# A nanobody against a Paenibacillaceae polyketide cyclase/dehydrase

The target, a polyketide cyclase/dehydrase from Paenibacillaceae or possibly one domain of it: MSTIRKEILIEAPPEQVWDAVSDIGAVHYRLVPGYTENTLVDGYERTLLLPNGGMTREYIVSIDDEERRMAYAVVEGRMPFLHHHASFQVFPHGDNGAKLIWITDFLPTHLAPEIEARIKRGAEVMKETIEAEAKGGVR

The starting nanobody: QVQLQESGGGLVQPGGSLRLSCAASGDVFSIKFMGWYRQSPGKQRELVATITSKGKTYHVYSVKGRFTISRENAKNAWYLQMNSLKPEDTGVYYCHAQLRGYRNSWGQGTQVTVSS

Folding the sequences together gives this model.
Amino acid sequence: MSTIRKEILIEAPPEQVWDAVSDIGAVHYRLVPGYTENTLVDGYERTLLLPNGGMTREYIVSIDDEERRMAYAVVEGRMPFLHHHASFQVFPHGDNGAKLIWITDFLPTHLAPEIEARIKRGAEVMKETIEAEAKGGVR
Amino acid sequence: QVQLQESGGGLVQPGGSLRLSCAASGDVFSIKFMGWYRQSPGKQRELVATITSKGKTYHVYSVKGRFTISRENAKNAWYLQMNSLKPEDTGVYYCHAQLRGYRNSWGQGTQVTVSS
């Protein structure tokens, strides 16, 4: 079994970080611009449209505004997962900052190096994107 | 307000082909994505393919190389050419439009059955 936990320190208020994470239809411009081109939403299902003409299909498992936690699962895409489940959770950090905890559980275990690299890049892009929106009001 | 009407479903043997058609009426200039979803027995509805107003196409990996989405601008119509059909492609196929403002419009669905 494999689990990757990433802590992302974001120089923005926790409520603003949570607003961006919980806006499930806005992944392609509020979280990871350039990594996804668009997002379609139908009920608990979201589909990320990728630059190569493919798509990643996900279930939004839960959105908990009180705990500032969102959980999702990749159910179809390029990666040959047998199982995938992930979560974001937002905590206060320092005076006006936030800590975004990104946990990803998956099988088969041999995917770990590629998943870790993707999480590292995604974390960097999410931090930059969220901080830019908080400073400039870009939405 | 966009109304969608799909057609072209039916019963076909494995390895066969079908072409689904969708015609849109109403506020067609608000359409950002034109597409097809399917609902297999016992499963949730899923996106199969979509095409943008600029003509870029996206397909789910399970149909890549077998299904091709296309559009005909003059008729406000889009199509799903389904080749090399498999029993797992069986389901109700819905044409779909996502409008500006992330609003969705749906057809009533057309049955596709692939069985020997």
């Amino acid at each position: 079994m494999s689990t990757i936990r990433k802590e992302i320190l974001i120089e923005a208020p926790p409520e603003q970080v949570w607003d961006a994470v919980s806006d499930i239809g806005a992944v392609h411009y509020r979280l990871v611009p350039g990594y996804t081109e668009n997002t379609l939403v139908d009920g608990y299902e979201r589909t990320l449209l990728l630059p190569n003409g493919g798509m990643t299909r996900e279930y939004i498992v839960s959105i908990d505004d009180e705990e500032r936690r969102m959980a999702y699962a990749v159910v179809e895409g390029r990666m040959p997962f047998l199982h995938h489940h992930a979560s974001f959770q937002v905590f206060p950090h320092g005076d006006n900052g936030a800590k975004l905890i990104w946990i990803t559980d998956f099988l088969p275990t041999h995917l770990a190096p590629e998943i870790e690299a993707r999480i590292k890049r995604g974390a960097e892009v999410m931090k930059e994107t969220i901080e830019a929106e908080a400073k400039g009001g870009v939405r | 307000q966009v109304q969608l009407q799909e057609s072209g479903g039916g019963l076909v043997q494995p390895g066969g082909s079908l072409r689904l058609s969708c015609a849109a009426s109403g506020d067609v200039f608000s359409i950002k994505f034109m597409g097809w979803y399917r609902q297999s027995p016992g499963k949730q509805r899923e996106l199969v393919a979509t095409i943008t107003s600029k003509g870029k196409t996206y397909h789910v990996y399970s149909v890549k190389g077998r299904f091709t989405i296309s559009r005909e601008n003059a008729k406000n119509a889009w199509y799903l050419q389904m080749n090399s059909l498999k029993p797992e492609d069986t389901g109700v196929y819905y044409c779909h439009a996502q409008l500006r403002g992330y609003r969705n419009s749906w057809g009533q669905g057309t049955q596709v059955t692939v069985s020997s």

The site is mostly strand surface, where the target's hydrophobic L40, L49 and M55 lie among polar E37, N38 and D42, with G53 and G54 alongside. The nanobody meets it with both CDR and framework residues, numbered here sequentially rather than by an antibody scheme.

Every structure and binding outcome below is computed, and none has been checked by experiment. Each round makes swaps in the incumbent, the best design so far, and is compared with it.

## T57S/H59W

What does T57S/H59W do in CDR2? The binder's T57 only grazes target G53, while H59 forms a backbone-to-backbone hydrogen bond with that glycine.

The pair is predicted to boost binding and becomes the incumbent. S57 still grazes G53. W59 keeps the backbone bond, adds one to target M55 and lies against G53 and G54. Glycines leave room for a flat ring, which may explain the gain, though neither swap is tested alone.

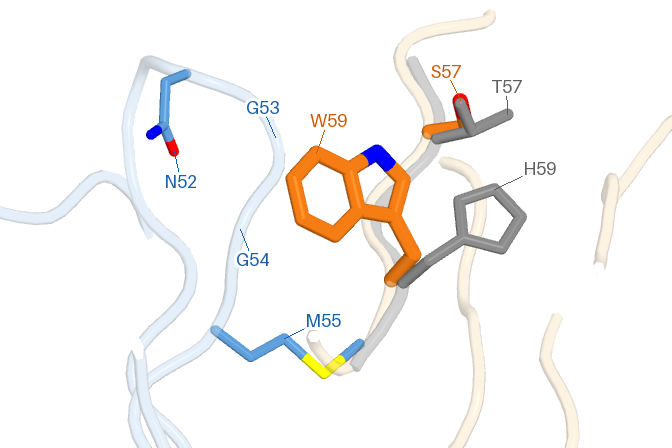
H59W and T57S near target N52, G53, G54 and M55, with old side chains gray, new ones orange and target residues blue. Dashes in these pictures mark polar contacts in a single prediction; only those that persist from model to model count as bonds in the text.

## Q98R

How does Q98R fare in CDR3, where the binder's glutamine rests against target L40?

Predicted affinity falls sharply, and the incumbent stays. The variant has no reliable pose, so contacts cannot explain the loss. The added positive charge may be unfavorable in this version of the binder.

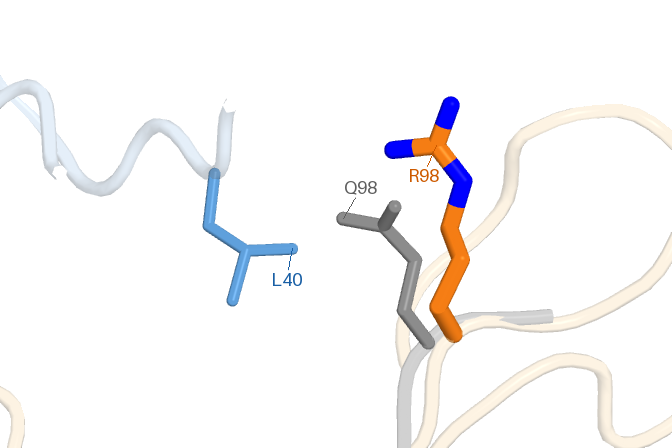
Q98R beside target L40, with the variant laid onto the incumbent's pose.

## K32E

Does reversing a charge in CDR1 matter? The binder's K32 has no steady contact with the target.

Predicted binding is essentially unchanged, and the swap is not kept. E32 has no lasting target contact either, which fits the neutral result.

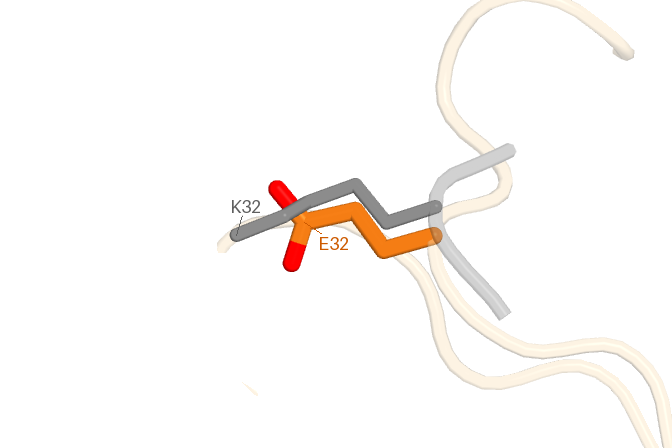
K32E, with no target residue close enough to be drawn.

## F33L

What happens when CDR1's F33, which touches target N38, L40 and L49, becomes leucine?

Predicted affinity rises, and F33L joins the incumbent. L33 keeps N38 and L40 but loses L49, while binder Q98 gains a hydrogen bond to the backbone of target T39. The smaller hydrophobic side chain may let Q98 settle closer to that strand.

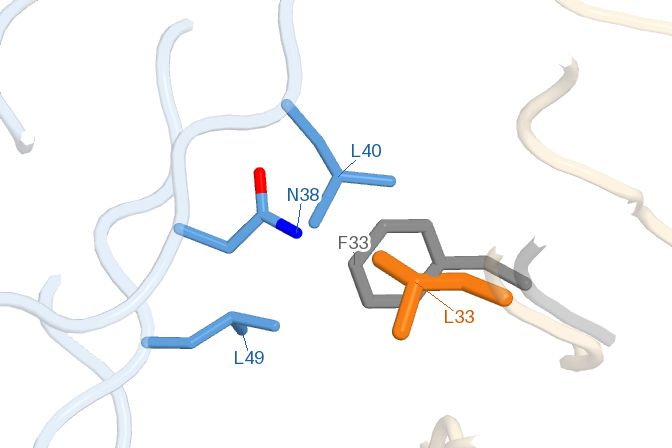
F33L with target N38, L40 and L49.

## W59F

Can phenylalanine stand in for the binder's W59, which bonds through its backbone to target G53 and covers G53 and G54?

Predicted binding stays about level, so W59 remains. F59 holds the backbone bond but loses the glycine packing, while binder L47 picks up contact with target L40. Either that compensates, or the tryptophan's packing is dispensable.

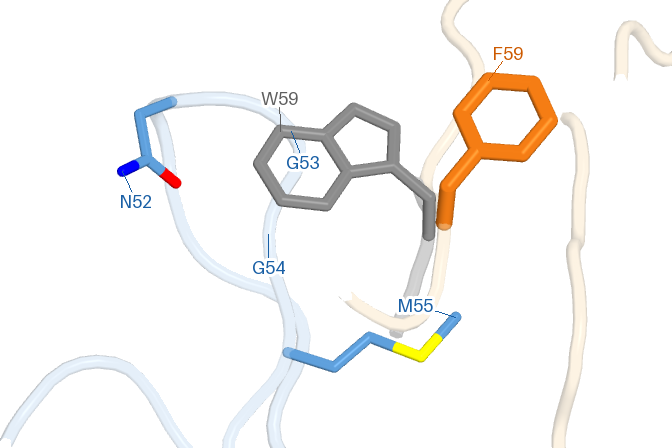
W59F with target N52, G53, G54 and M55.

## W59F/Q98R

What if W59F comes with Q98R? The binder's W59 sits over target G53 and G54, and Q98 touches L40 and bonds to the T39 backbone.

By the model, this variant is far less likely to bind, and it is dropped. No dependable pose emerges. Since W59F alone is neutral, R98 is the likelier cause, echoing round 2.

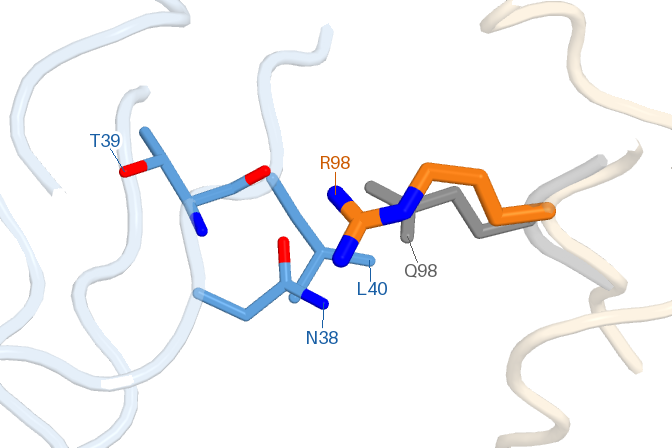
Q98R with target N38, T39 and L40, overlaid on the incumbent's pose.

## Y58F/W59H/N104Q

How does Y58F/W59H/N104Q affect the interface? In CDR2, Y58 hydrogen-bonds to target E37 and contacts L49 and G53, and W59 covers the glycines. In CDR3, N104 bonds to the backbone of target V41.

Predicted binding is greatly reduced, leaving the incumbent in place. The model cannot dock the variant with confidence. Phenylalanine lacks the hydroxyl that bonds to E37, a plausible cost, but the three swaps cannot be separated.

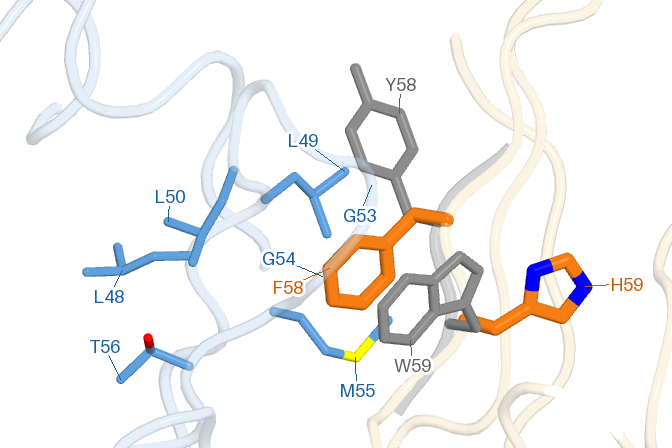
Y58F and W59H along target L48 to L50 and G53 to T56, overlaid on the incumbent's pose.

## Y58K/W59L/N104P

What about Y58K/W59L/N104P at the same positions? The outgoing Y58 engages target E37, L49 and G53, W59 the glycines, and N104 the V41 backbone.

The set is predicted to diminish binding severely and is discarded. Its pose is too uncertain to interpret. Both CDR2 rings are gone, and proline cannot donate a hydrogen bond, so several causes are possible.

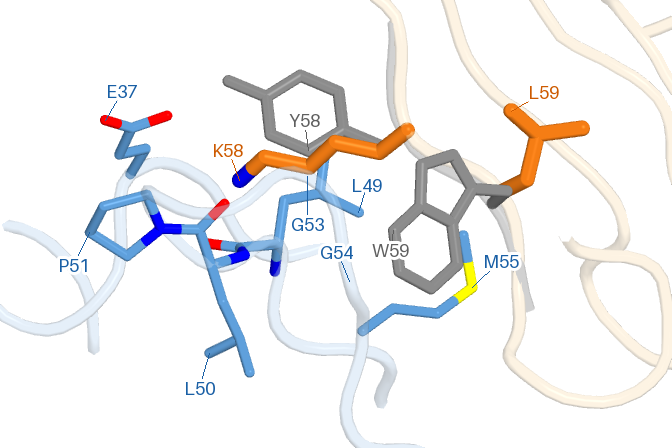
Y58K and W59L near target E37, L49 to P51 and G53 to M55, overlaid on the incumbent's pose.

## K56V/W59S/Q98L

What follows from K56V/W59S/Q98L? CDR2's K56 forms a salt bridge with target E37 and bonds to the P51 backbone. W59 lies on the glycines, and Q98 meets target T39 and L40.

Predicted affinity drops steeply, and the incumbent holds. No trustworthy pose is found. Valine and leucine cannot make their predecessors' polar side-chain bonds, and serine offers little surface, but no single swap can be blamed.

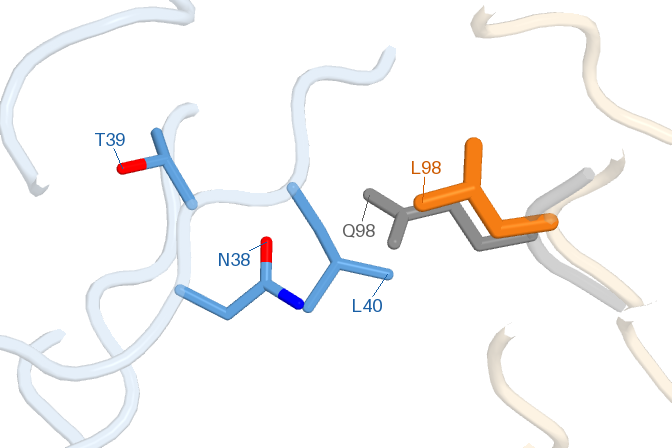
Q98L with target N38, T39 and L40, overlaid on the incumbent's pose.

## Y58R

Can arginine replace the binder's Y58, which bonds to target E37 and leans on L49 and G53?

Predicted binding is much reduced, so Y58 stays. The variant finds no convincing placement. Arginine could in principle pair with E37, but a flexible charged chain probably substitutes poorly for a ring against L49.

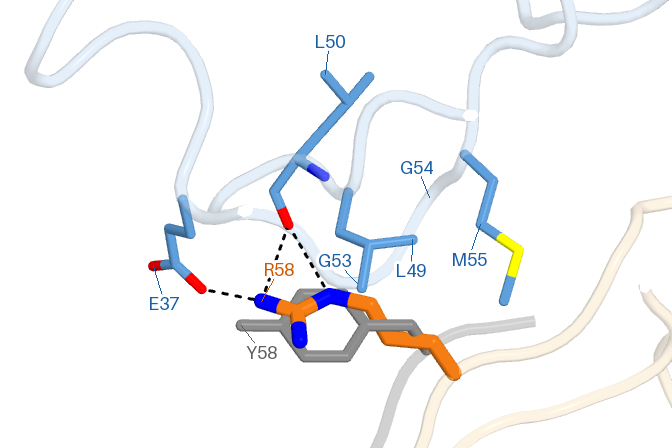
Y58R with target E37, L49, L50 and G53 to M55.

## K32E/L33F/Q98R

How do K32E, L33F and Q98R behave together? The binder's K32 has no steady partner, L33 touches target N38 and L40, and Q98 meets L40 and the T39 backbone.

Predicted binding is improved, and all three enter the incumbent. F33 regains L49, and binder L47 contacts L40. R98 keeps the glutamine's contacts and adds a hydrogen bond to target N38.

This design differs from round 2 only by K32E, and from round 3 only by Q98R, so the two swaps appear to depend on each other. E32 still has no steady target contact. It may instead relieve repulsion between K32 and R98 within the binder, or balance the added charge.

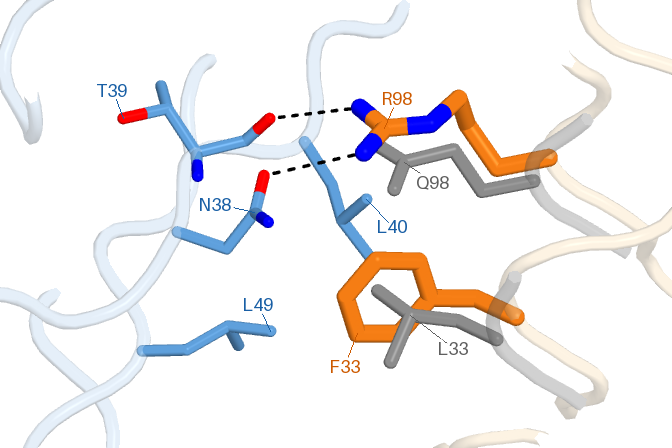
Q98R and L33F with target N38, T39, L40 and L49.

## Y58W/R98N

What does Y58W/R98N change? The binder's Y58 bonds to target E37 and contacts L49 and G53, while R98 bonds to N38 and the T39 backbone and touches L40.

Predicted affinity decreases greatly, and neither swap is kept. W58 rests against E37, L49 and G53 and bonds to the L50 backbone, but the E37 hydrogen bond is gone. N98 retains only L40, which binder L47 no longer touches. Lost hydrogen bonds at either position could account for the decline.

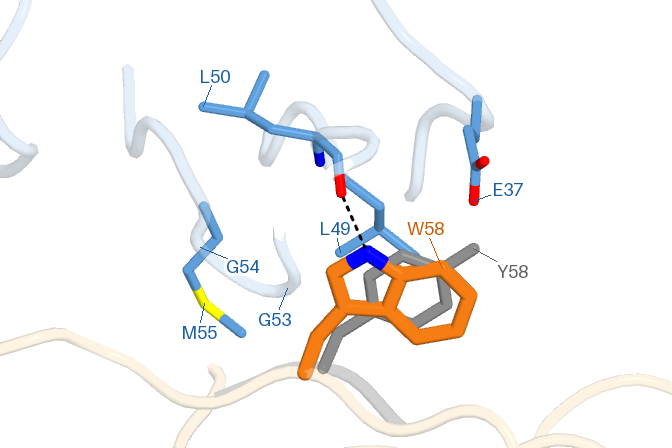
Y58W with target E37, L49, L50 and G53 to M55.

## F33N/K56A/W59Q

Where does F33N/K56A/W59Q lead? The binder's F33 contacts target N38, L40 and L49, K56 engages E37 and P51, and W59 covers the glycines.

The model makes binding much less likely, and the incumbent stands. Without a credible pose, the reason is a guess: hydrophobic cover and a salt bridge are removed together.

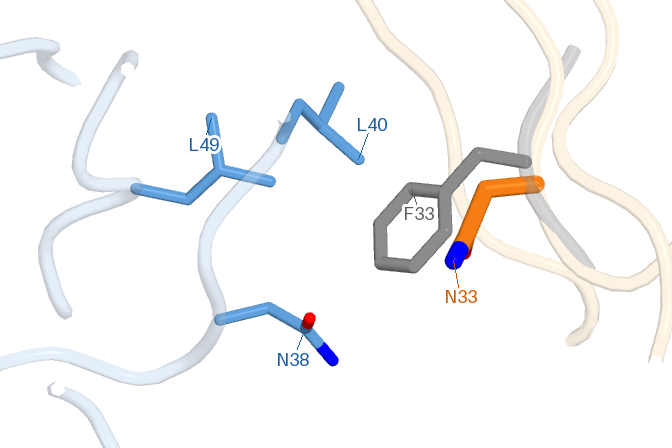
F33N with target N38, L40 and L49, overlaid on the incumbent's pose.

## Y58H

Can histidine do the work of the binder's Y58 against target E37, L49 and G53?

Predicted affinity falls, though less than with Y58R, and tyrosine remains. H58 preserves those contacts, including the E37 hydrogen bond, and adds packing and a hydrogen bond at target L50. The contacts therefore do not explain the loss. The smaller, more polar ring may simply fit less well.

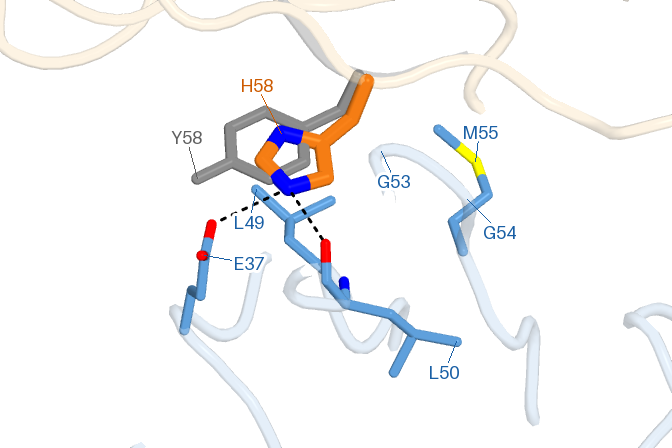
Y58H with target E37, L49, L50 and G53 to M55.

## S57D/Y58D/R98I

What comes of S57D/Y58D/R98I? The binder's S57 brushes target G53, Y58 engages E37, L49 and G53, and R98 meets N38, T39 and L40.

Predicted binding is drastically reduced, and the variant is set aside. Its placement is unresolved. D58 would bring negative charge toward E37, and I98 cannot make arginine's hydrogen bonds, but neither effect is isolated.

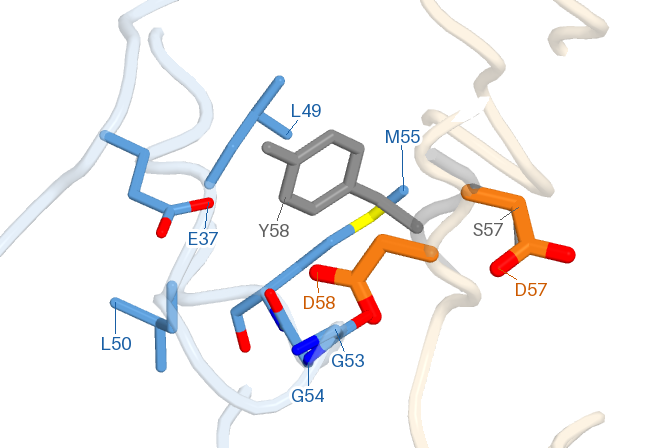
Y58D and S57D near target E37, L49, L50 and G53 to M55, overlaid on the incumbent's pose.

## The resulting design

The best design comes from round 11 and carries K32E/T57S/H59W/Q98R. Its modelled interface is confident, and its predicted binding is far better than the start's.

Its sequence: QVQLQESGGGLVQPGGSLRLSCAASGDVFSIEFMGWYRQSPGKQRELVATITSKGKSYWVYSVKGRFTISRENAKNAWYLQMNSLKPEDTGVYYCHARLRGYRNSWGQGTQVTVSS

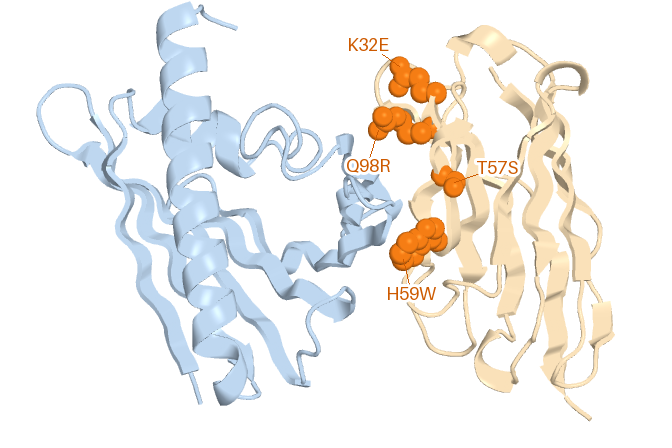
The whole final complex, with the target pale blue, the binder pale orange and side chains that differ from the start as orange spheres.

## What does this target want from a binder?

The predictions favor a hydrophobic residue at binder position 33 over target L40, with leucine preferred alongside Q98 and phenylalanine working alongside E32 and R98. Arginine at 98 bonds to target N38 and T39, but is favored only with E32 in place of K32.

In CDR2, they favor tyrosine at 58, offering a ring to target L49 and a hydroxyl to E37, and tryptophan or phenylalanine at 59 beside the glycines. K56's salt bridge to E37 and N104's bond to V41 look worth keeping, though both are changed only in combinations. Untested framework contacts complete the interface, including binder E46 with target R57 and binder W106 with target D42.

The predictions argue against replacing Y58, especially with a charged residue, against pairing R98 with K32, and against removing several contacts at once.